# Tuning a nanobody against an antibiotic biosynthesis monooxygenase

The starting design is a 125-residue nanobody that lies across a helical face of its target, an antibiotic biosynthesis monooxygenase from Actinomycetes, and reaches a strand with its CDR3 loop.

Target sequence: MSQNPVVVTAVFQFRPDARDRVRDALRAAAARVHEEPGCELYALHEAEDRLVLVEKWASRRALDTHSAATAVRDLHARVDDLLLAPAEVTVLSPVPSGRPDRGAL

Starting nanobody: QVQLQESGGGLVQAGGSLRLSCAASGRGRTLLQMGWFRKAPGKEREFVAAIQYALDKIYYADSVKGRFAFSRDNAKNTVYLQMNSLKPEDTAVYYCVALFARPLSPPAETLTYYWGQGTQVTVSS

Structure prediction before any mutation:
Amino acid sequence: MSQNPVVVTAVFQFRPDARDRVRDALRAAAARVHEEPGCELYALHEAEDRLVLVEKWASRRALDTHSAATAVRDLHARVDDLLLAPAEVTVLSPVPSGRPDRGAL
Amino acid sequence: QVQLQESGGGLVQAGGSLRLSCAASGRGRTLLQMGWFRKAPGKEREFVAAIQYALDKIYYADSVKGRFAFSRDNAKNTVYLQMNSLKPEDTAVYYCVALFARPLSPPAETLTYYWGQGTQVTVSS
């Protein structure tokens, strides 16, 4: 059975005074997450009032393993009380289309 | 719509035991993980123990391995933490934490981490 990759978006709406602390925590998490089995993308993006991760995992099982791993547990311990609301994490199935290099992550 | 009910904290002498419990409910949601974090004065919050249900695997922080025992009652969405051989360093507010999935349009879903109000554990020397 071939693997079905999953894509994740995670949005961290930080308190105005916590941008740098949340960004630093996410950067530290990313360095560790990049070494986790099945991590194909874990890319941090910044906007005025939030930080956004775009992620790709080789399978749902890889995502489940990641969600229990130390990097993400340490991240939540550091940041969850610095956010205006709980992080918005959405799990998506890719729908590849068109050119492979432009229609899929 | 998610509720976490924690109980079991208190004051105990070093070497003693306490048992924490947490019951979770979330209509229309799937429970993916449950466990505990703790916050001691002047320290960052830290992970204690949790279960990942999809993997049927329980995790412990190194600082509590061998002293704390995690168990569950899946029928009631309840987890327990038996804390033995308690040390003054275990003094903290213990927070029940649960990860729930809510379907959007299958297979899409949202995942949310919910934190309880916390229960105080105090270990006197």

Numbering runs sequentially along each chain, with no antibody scheme. All structures and outcomes are computed, not measured, with binding changes reflecting how a structure prediction model rates each variant's interface.

The nanobody's CDR1 and CDR2 meet the target's helical residues from Arg61 to Ala68. Its framework residues Phe37, Arg45, Phe47 and Trp115 cover the stretch from Arg73 to Asp81. In CDR3, Glu109 and Leu111 form backbone hydrogen bonds with the target's Val91 and Val89.

Each trial makes substitutions in the best design so far, called the template, and is compared with it.

## Q33D

What does a negative charge do in CDR1? The variant ranks far worse. The binder's Gln33 hydrogen bonds to the side chain and backbone of the target's Ser67 and rests against Ala68. Aspartate trades all this for a salt bridge with the target's Arg73, while the binder's Leu55 loses touch with Arg61 and Asp64. The new bridge apparently does not cover those losses.

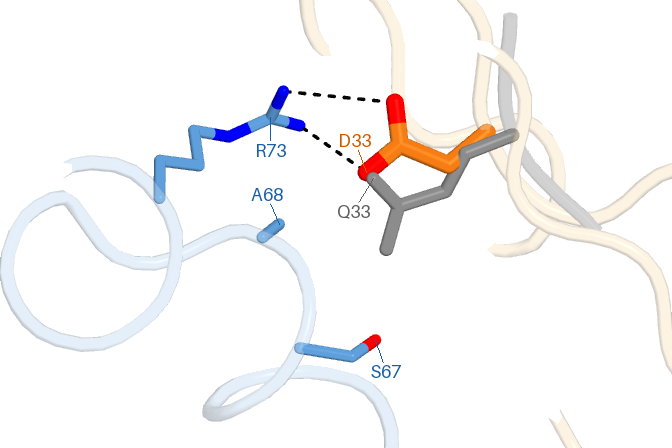
Q33D with the target's Ser67, Ala68 and Arg73, showing the old side chain in gray, the new one in orange and target residues in blue. Here and below, any dashes link polar atoms that lie close in one sampled model; the text counts only contacts that most of the models share.

## P107Y

How does tyrosine compare with proline in CDR3? It brings a predicted gain. The binder's Pro107 only grazes the target's Val91 and Ser93, whereas Tyr107 makes two hydrogen bonds through its backbone to Ser93, in a loop just past the strand. Proline has no backbone NH to donate, so replacing it may matter more than adding the ring. P107Y joins the template.

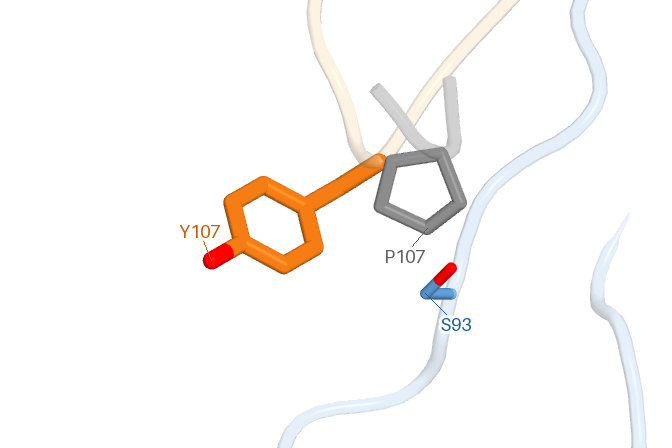
P107Y beside the target's Ser93.

## L32I and E109Q

What follows from reshaping a leucine and neutralizing a glutamate? The pair is predicted to bind far worse, and the model cannot place it reliably. In the template, the binder's Leu32 brushes the target's Arg60, while Glu109 forms a salt bridge with that arginine and pairs with Val91. Glutamine cannot supply the charge, a plausible cause, though L32I may contribute too.

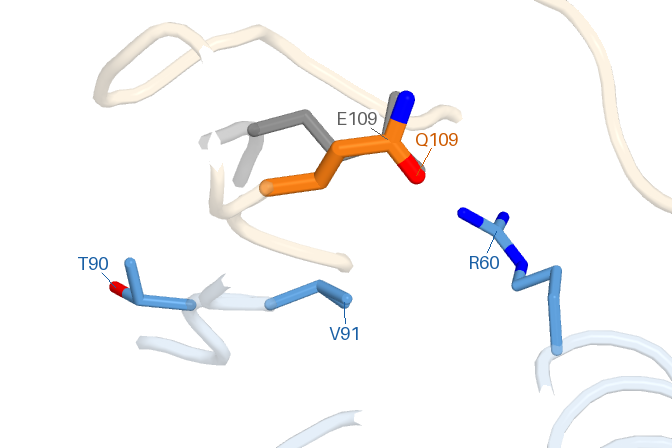
E109Q laid onto the earlier design's pose, with the target's Arg60, Thr90 and Val91.

## Q33D with Tyr107 in place

How does this aspartate fare on the updated template? It ranks worse. The binder's residue 33 again exchanges the target's Ser67 and Ala68 for a salt bridge with Arg73, and this time its Leu55 slips off Thr65. The trade still looks unfavorable, and Gln33 stays.

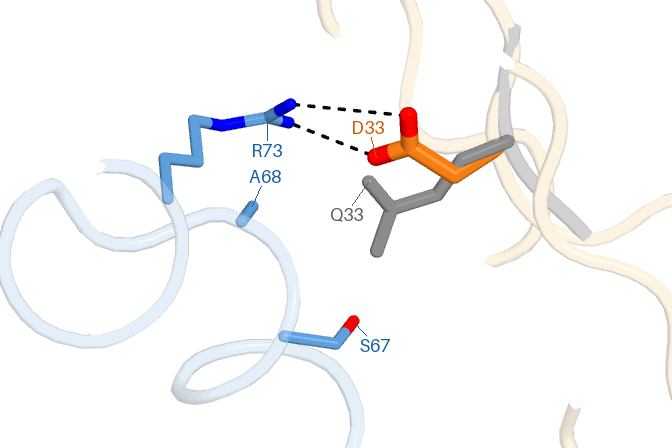
Q33D with the target's Ser67, Ala68 and Arg73.

## L55P and Y113F

What if CDR2 gains a proline and CDR3 sheds a hydroxyl? The result is a predicted loss. The binder's Leu55 lies against the target's Arg61, Asp64 and Thr65, but proline keeps no lasting contact. Phe113 holds on to the target's His76 and adds Val72, and the binder's Arg45 gains a salt bridge with Asp80. Losing the leucine may outweigh these additions, but neither substitution is tested alone.

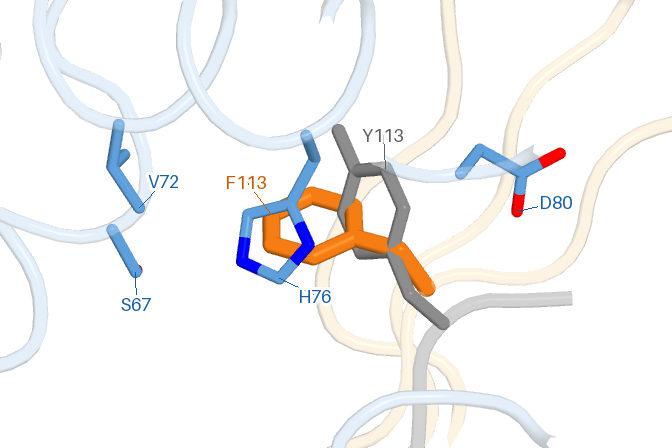
Y113F with the target's Ser67, Val72, His76 and Asp80.

## L32R

What does arginine do at the binder's position 32? The design ranks far worse, and its placement on the target becomes uncertain. Leu32 only skims the target's Arg60, so there is little packing to lose. Repulsion between two positive side chains is a reasonable guess.

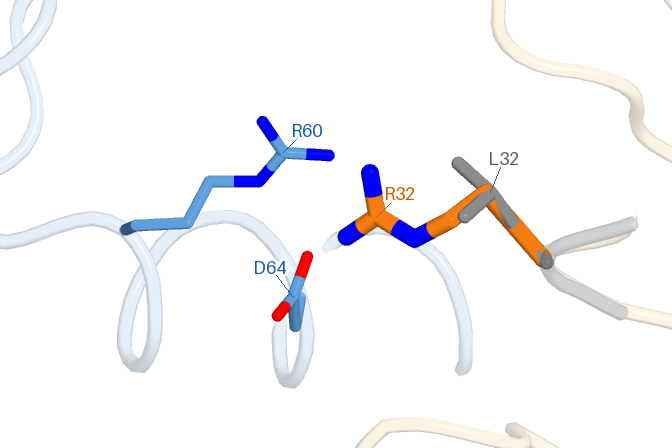
L32R laid onto the earlier design's pose, with the target's Arg60 and Asp64.

## Q52N

Does a shorter amide suit CDR2? Here it is predicted to bind worse. The binder's Gln52 hydrogen bonds to the target's Ser67 and the backbone of Asp64, and leans on Ala68. Asparagine, one carbon shorter, keeps the last two contacts but misses Ser67. The binder's Ala54 settles against Asp64, seemingly too little to compensate on this template.

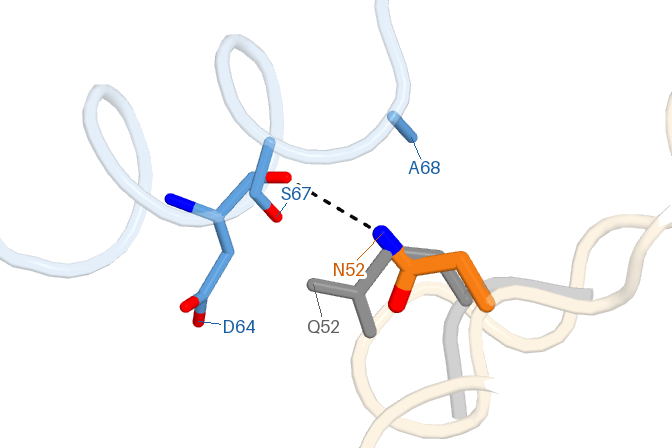
Q52N with the target's Asp64, Ser67 and Ala68.

## P103K

What about lysine in place of another CDR3 proline? The ranking is essentially unchanged. Neither residue at the binder's position 103 makes sustained contact with the target, which fits the neutral result. The template keeps its proline.

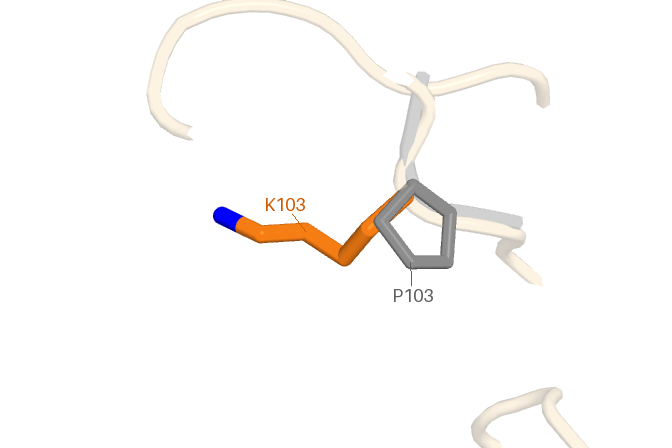
P103K, with no target residue close enough to be drawn.

## Q33D and L104I

What happens when the CDR1 aspartate comes with a CDR3 isoleucine? Together they rank better, and both enter the template. The binder's Asp33 makes its familiar trade of the target's Ser67 and Ala68 for Arg73. Ile104, like the leucine before it, only grazes the target's Thr90.

Q33D alone was a predicted loss on this same template, so L104I makes the difference in this pairing, though the contacts do not show how. Its branching near the backbone might alter the loop's shape. It is never tried alone.

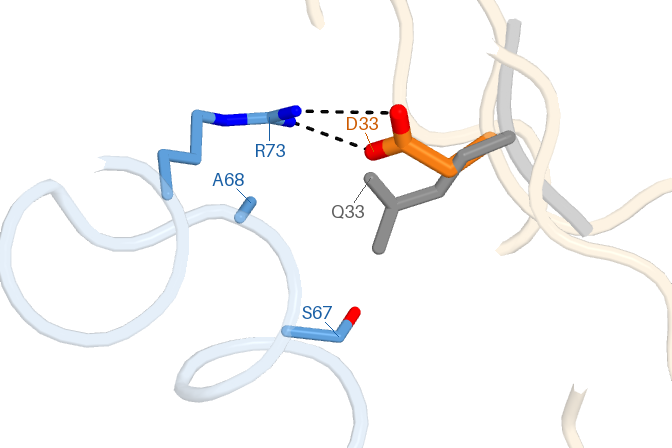
Q33D with the target's Ser67, Ala68 and Arg73.

## P103K next to Ile104

How does the lysine behave with a new neighbor? This time there is a large predicted loss. The binder's position 103 still has no stable contact with the target, although its Leu55 lets go of Asp64. That hardly explains the size of the drop. Proline's rigidity may matter more in this version of the loop.

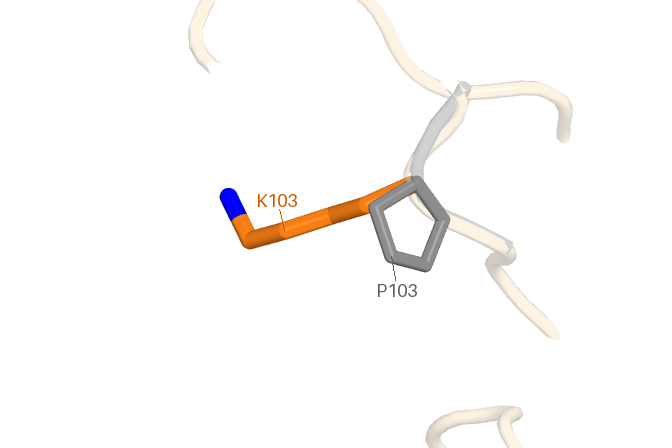
P103K, with no target residue near enough to be drawn.

## Y59I

Can an aliphatic side chain stand in for a CDR2 aromatic? The variant is predicted to bind far worse. The binder's Tyr59 and its replacement both sit against the target's Ala68, so the contacts leave the result unexplained. A broad, flat ring may cover this helical surface better than a branched side chain.

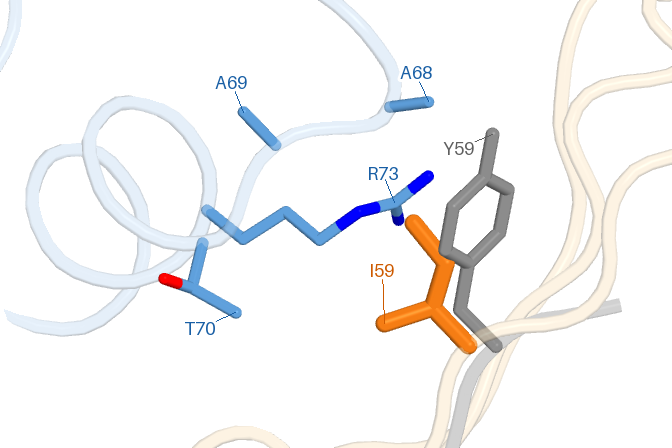
Y59I with the target's Ala68, Ala69, Thr70 and Arg73.

## E109I and L111Q

What if two CDR3 positions swap polar and hydrophobic character? The design ranks far worse, with no dependable pose. Isoleucine cannot reproduce the salt bridge from the binder's Glu109 to the target's Arg60. Glutamine puts a polar group where the binder's Leu111 nestles against Val89 and Val91. Either change could unsettle the backbone pairing along the target's strand.

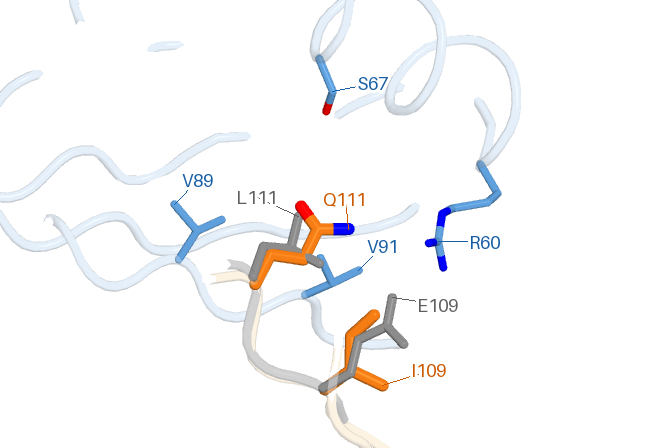
L111Q and E109I with the target's Arg60, Ser67, Val89 and Val91.

## L32R and D33N

How does a more positive CDR1 fare? It gives a large predicted loss. The binder's Arg32 sits near the like charge of the target's Arg60, while Asn33 gives up the Arg73 salt bridge and only brushes Ser67 and Ala68. In the framework, Arg45 loses its packing against the target's Ala77 and Asp81, and Trp115 loses a contact with Ala77. Both substitutions look electrostatically unfavorable, but their shares cannot be separated here.

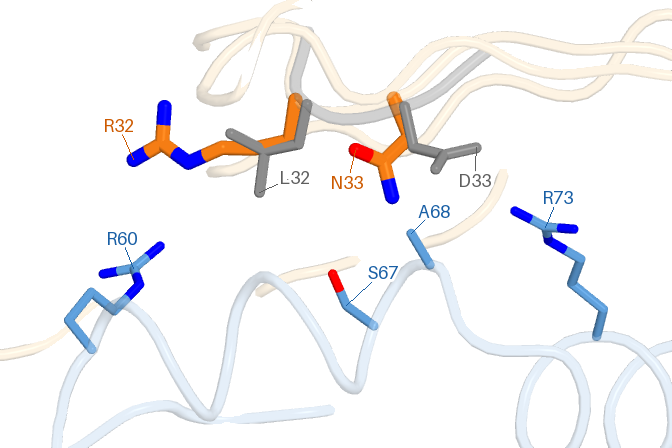
D33N and L32R with the target's Arg60, Ser67, Ala68 and Arg73.

## Y107D and Y113F

What comes of changing two CDR3 tyrosines at once? The pair ranks far worse. The binder's Asp107 keeps both hydrogen bonds to the target's Ser93, Phe113 stays on His76, and Trp115 joins it there. Farther away, the binder's Asp33 loses its bridge to Arg73 and Leu55 leaves Asp64. The fit may shift as a whole, with neither substitution clearly responsible.

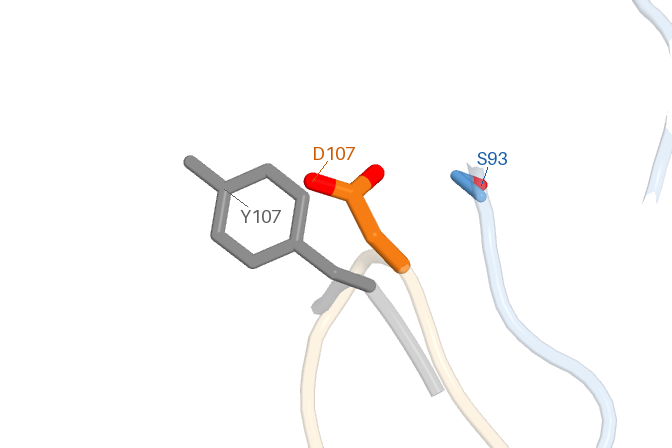
Y107D beside the target's Ser93.

## L32R with Asp33 in place

What does Arg32 do with an acidic neighbor in the binder? It is predicted to bind far worse. Where leucine made a glancing contact, arginine puts a positive charge close to the target's Arg60. With no second substitution involved, this supports repulsion as the explanation.

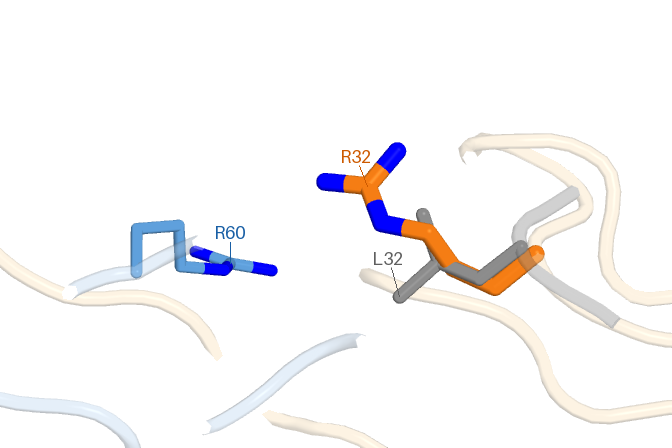
L32R beside the target's Arg60.

## Q52N with Asp33 and Ile104 in place

How does the shorter amide do in this setting? Now it ranks better, and Q52N joins the template. As before, the binder's Asn52 keeps the target's Ala68 and loses the Ser67 hydrogen bond, while its Ala54 gains contact with Asp64.

Gln52 already lacks its bond to the Asp64 backbone in this template, so the longer side chain may be less well seated. Still, nearly the same exchange accompanied a predicted loss earlier, and the contacts do not fully explain the reversal.

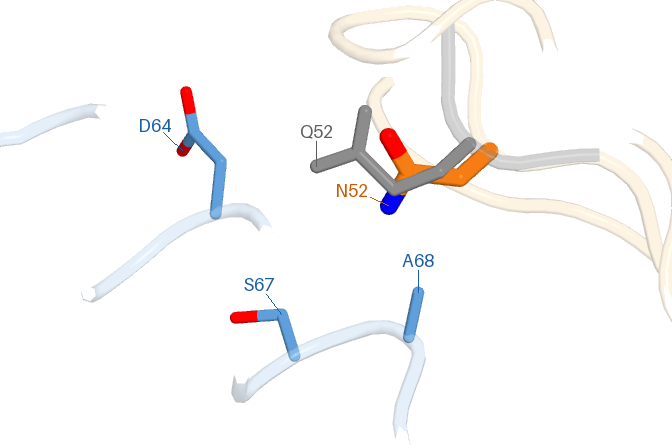
Q52N with the target's Asp64, Ser67 and Ala68.

## D33N

What does position 33 do with the same shape but no charge? The variant ranks far worse. The binder's Asn33 forms two hydrogen bonds with the target's Ser67, and its Asn52 gains one to the Asp64 backbone. However, the Arg73 salt bridge disappears, as does the packing of the binder's Arg45 on Ala77 and Leu55 on Asp64. This template seems to depend on the charge more than it benefits from extra hydrogen bonds.

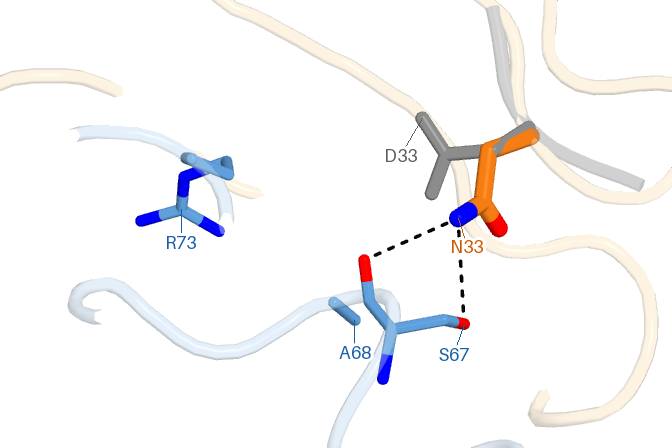
D33N with the target's Ser67, Ala68 and Arg73.

## L55M and E109D

How do two conservative substitutions fare together? They produce a large predicted loss. The binder's Met55 gives up leucine's contact with the target's Asp64 and only skims Thr65. Asp109 keeps the Arg60 salt bridge and the backbone bond to Val91, but no longer packs against that valine.

The binder's Arg45 gains a bridge to Asp80 while losing its packing on Asp81, and its Tyr107 settles against Ser93. Looser packing at either substituted position could account for the drop.

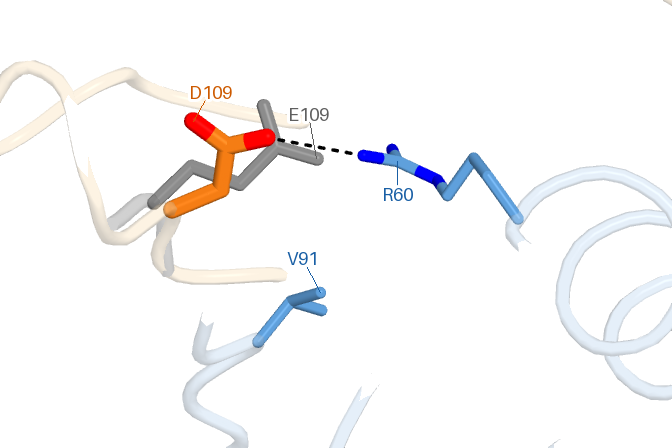
E109D with the target's Arg60 and Val91.

## What this target wants from a binder

The best design carries Q33D, Q52N, L104I and P107Y. It ranks far better than the start, and its predicted interface is confident.

Final nanobody: QVQLQESGGGLVQAGGSLRLSCAASGRGRTLLDMGWFRKAPGKEREFVAAINYALDKIYYADSVKGRFAFSRDNAKNTVYLQMNSLKPEDTAVYYCVALFARPISPYAETLTYYWGQGTQVTVSS

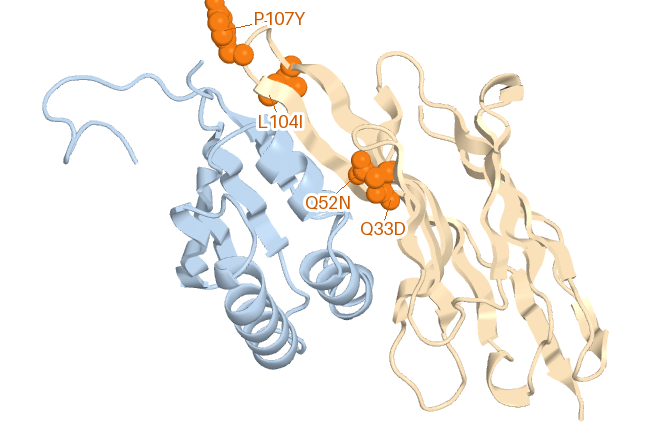
The final complex, with the target in pale blue, the binder in pale orange and side chains that differ from the start as orange spheres.

Along the target's strand and the following loop, the predictions favor backbone pairing from the binder's Leu111, Glu109 and Tyr107 to Val89, Val91 and Ser93. Position 107 appears to need a free backbone NH, with tyrosine the favored residue tried. Glutamate at 109 supplies both charge for the target's Arg60 and packing against Val91, while leucine at 111 suits the two valines. The evidence for 109 and 111 comes only from paired substitutions.

On the helical face, the predictions favor the binder's Leu55 against Asp64 and the aromatic Tyr59 against Ala68. Asp33 facing the target's Arg73 is favored once Ile104 is present, and Asn52 once both are. The framework's Phe37, Phe47, Arg45 and Trp115 add aromatic packing, a salt bridge and hydrogen bonds from Arg73 to Asp81, though none is varied.

The predictions argue against a positive charge at the binder's position 32, beside the target's Arg60, and, in the later templates, against neutralizing Asp33 or replacing Pro103 with lysine. They also favor retesting a substitution when the template changes, since the same one can rank quite differently in a new setting.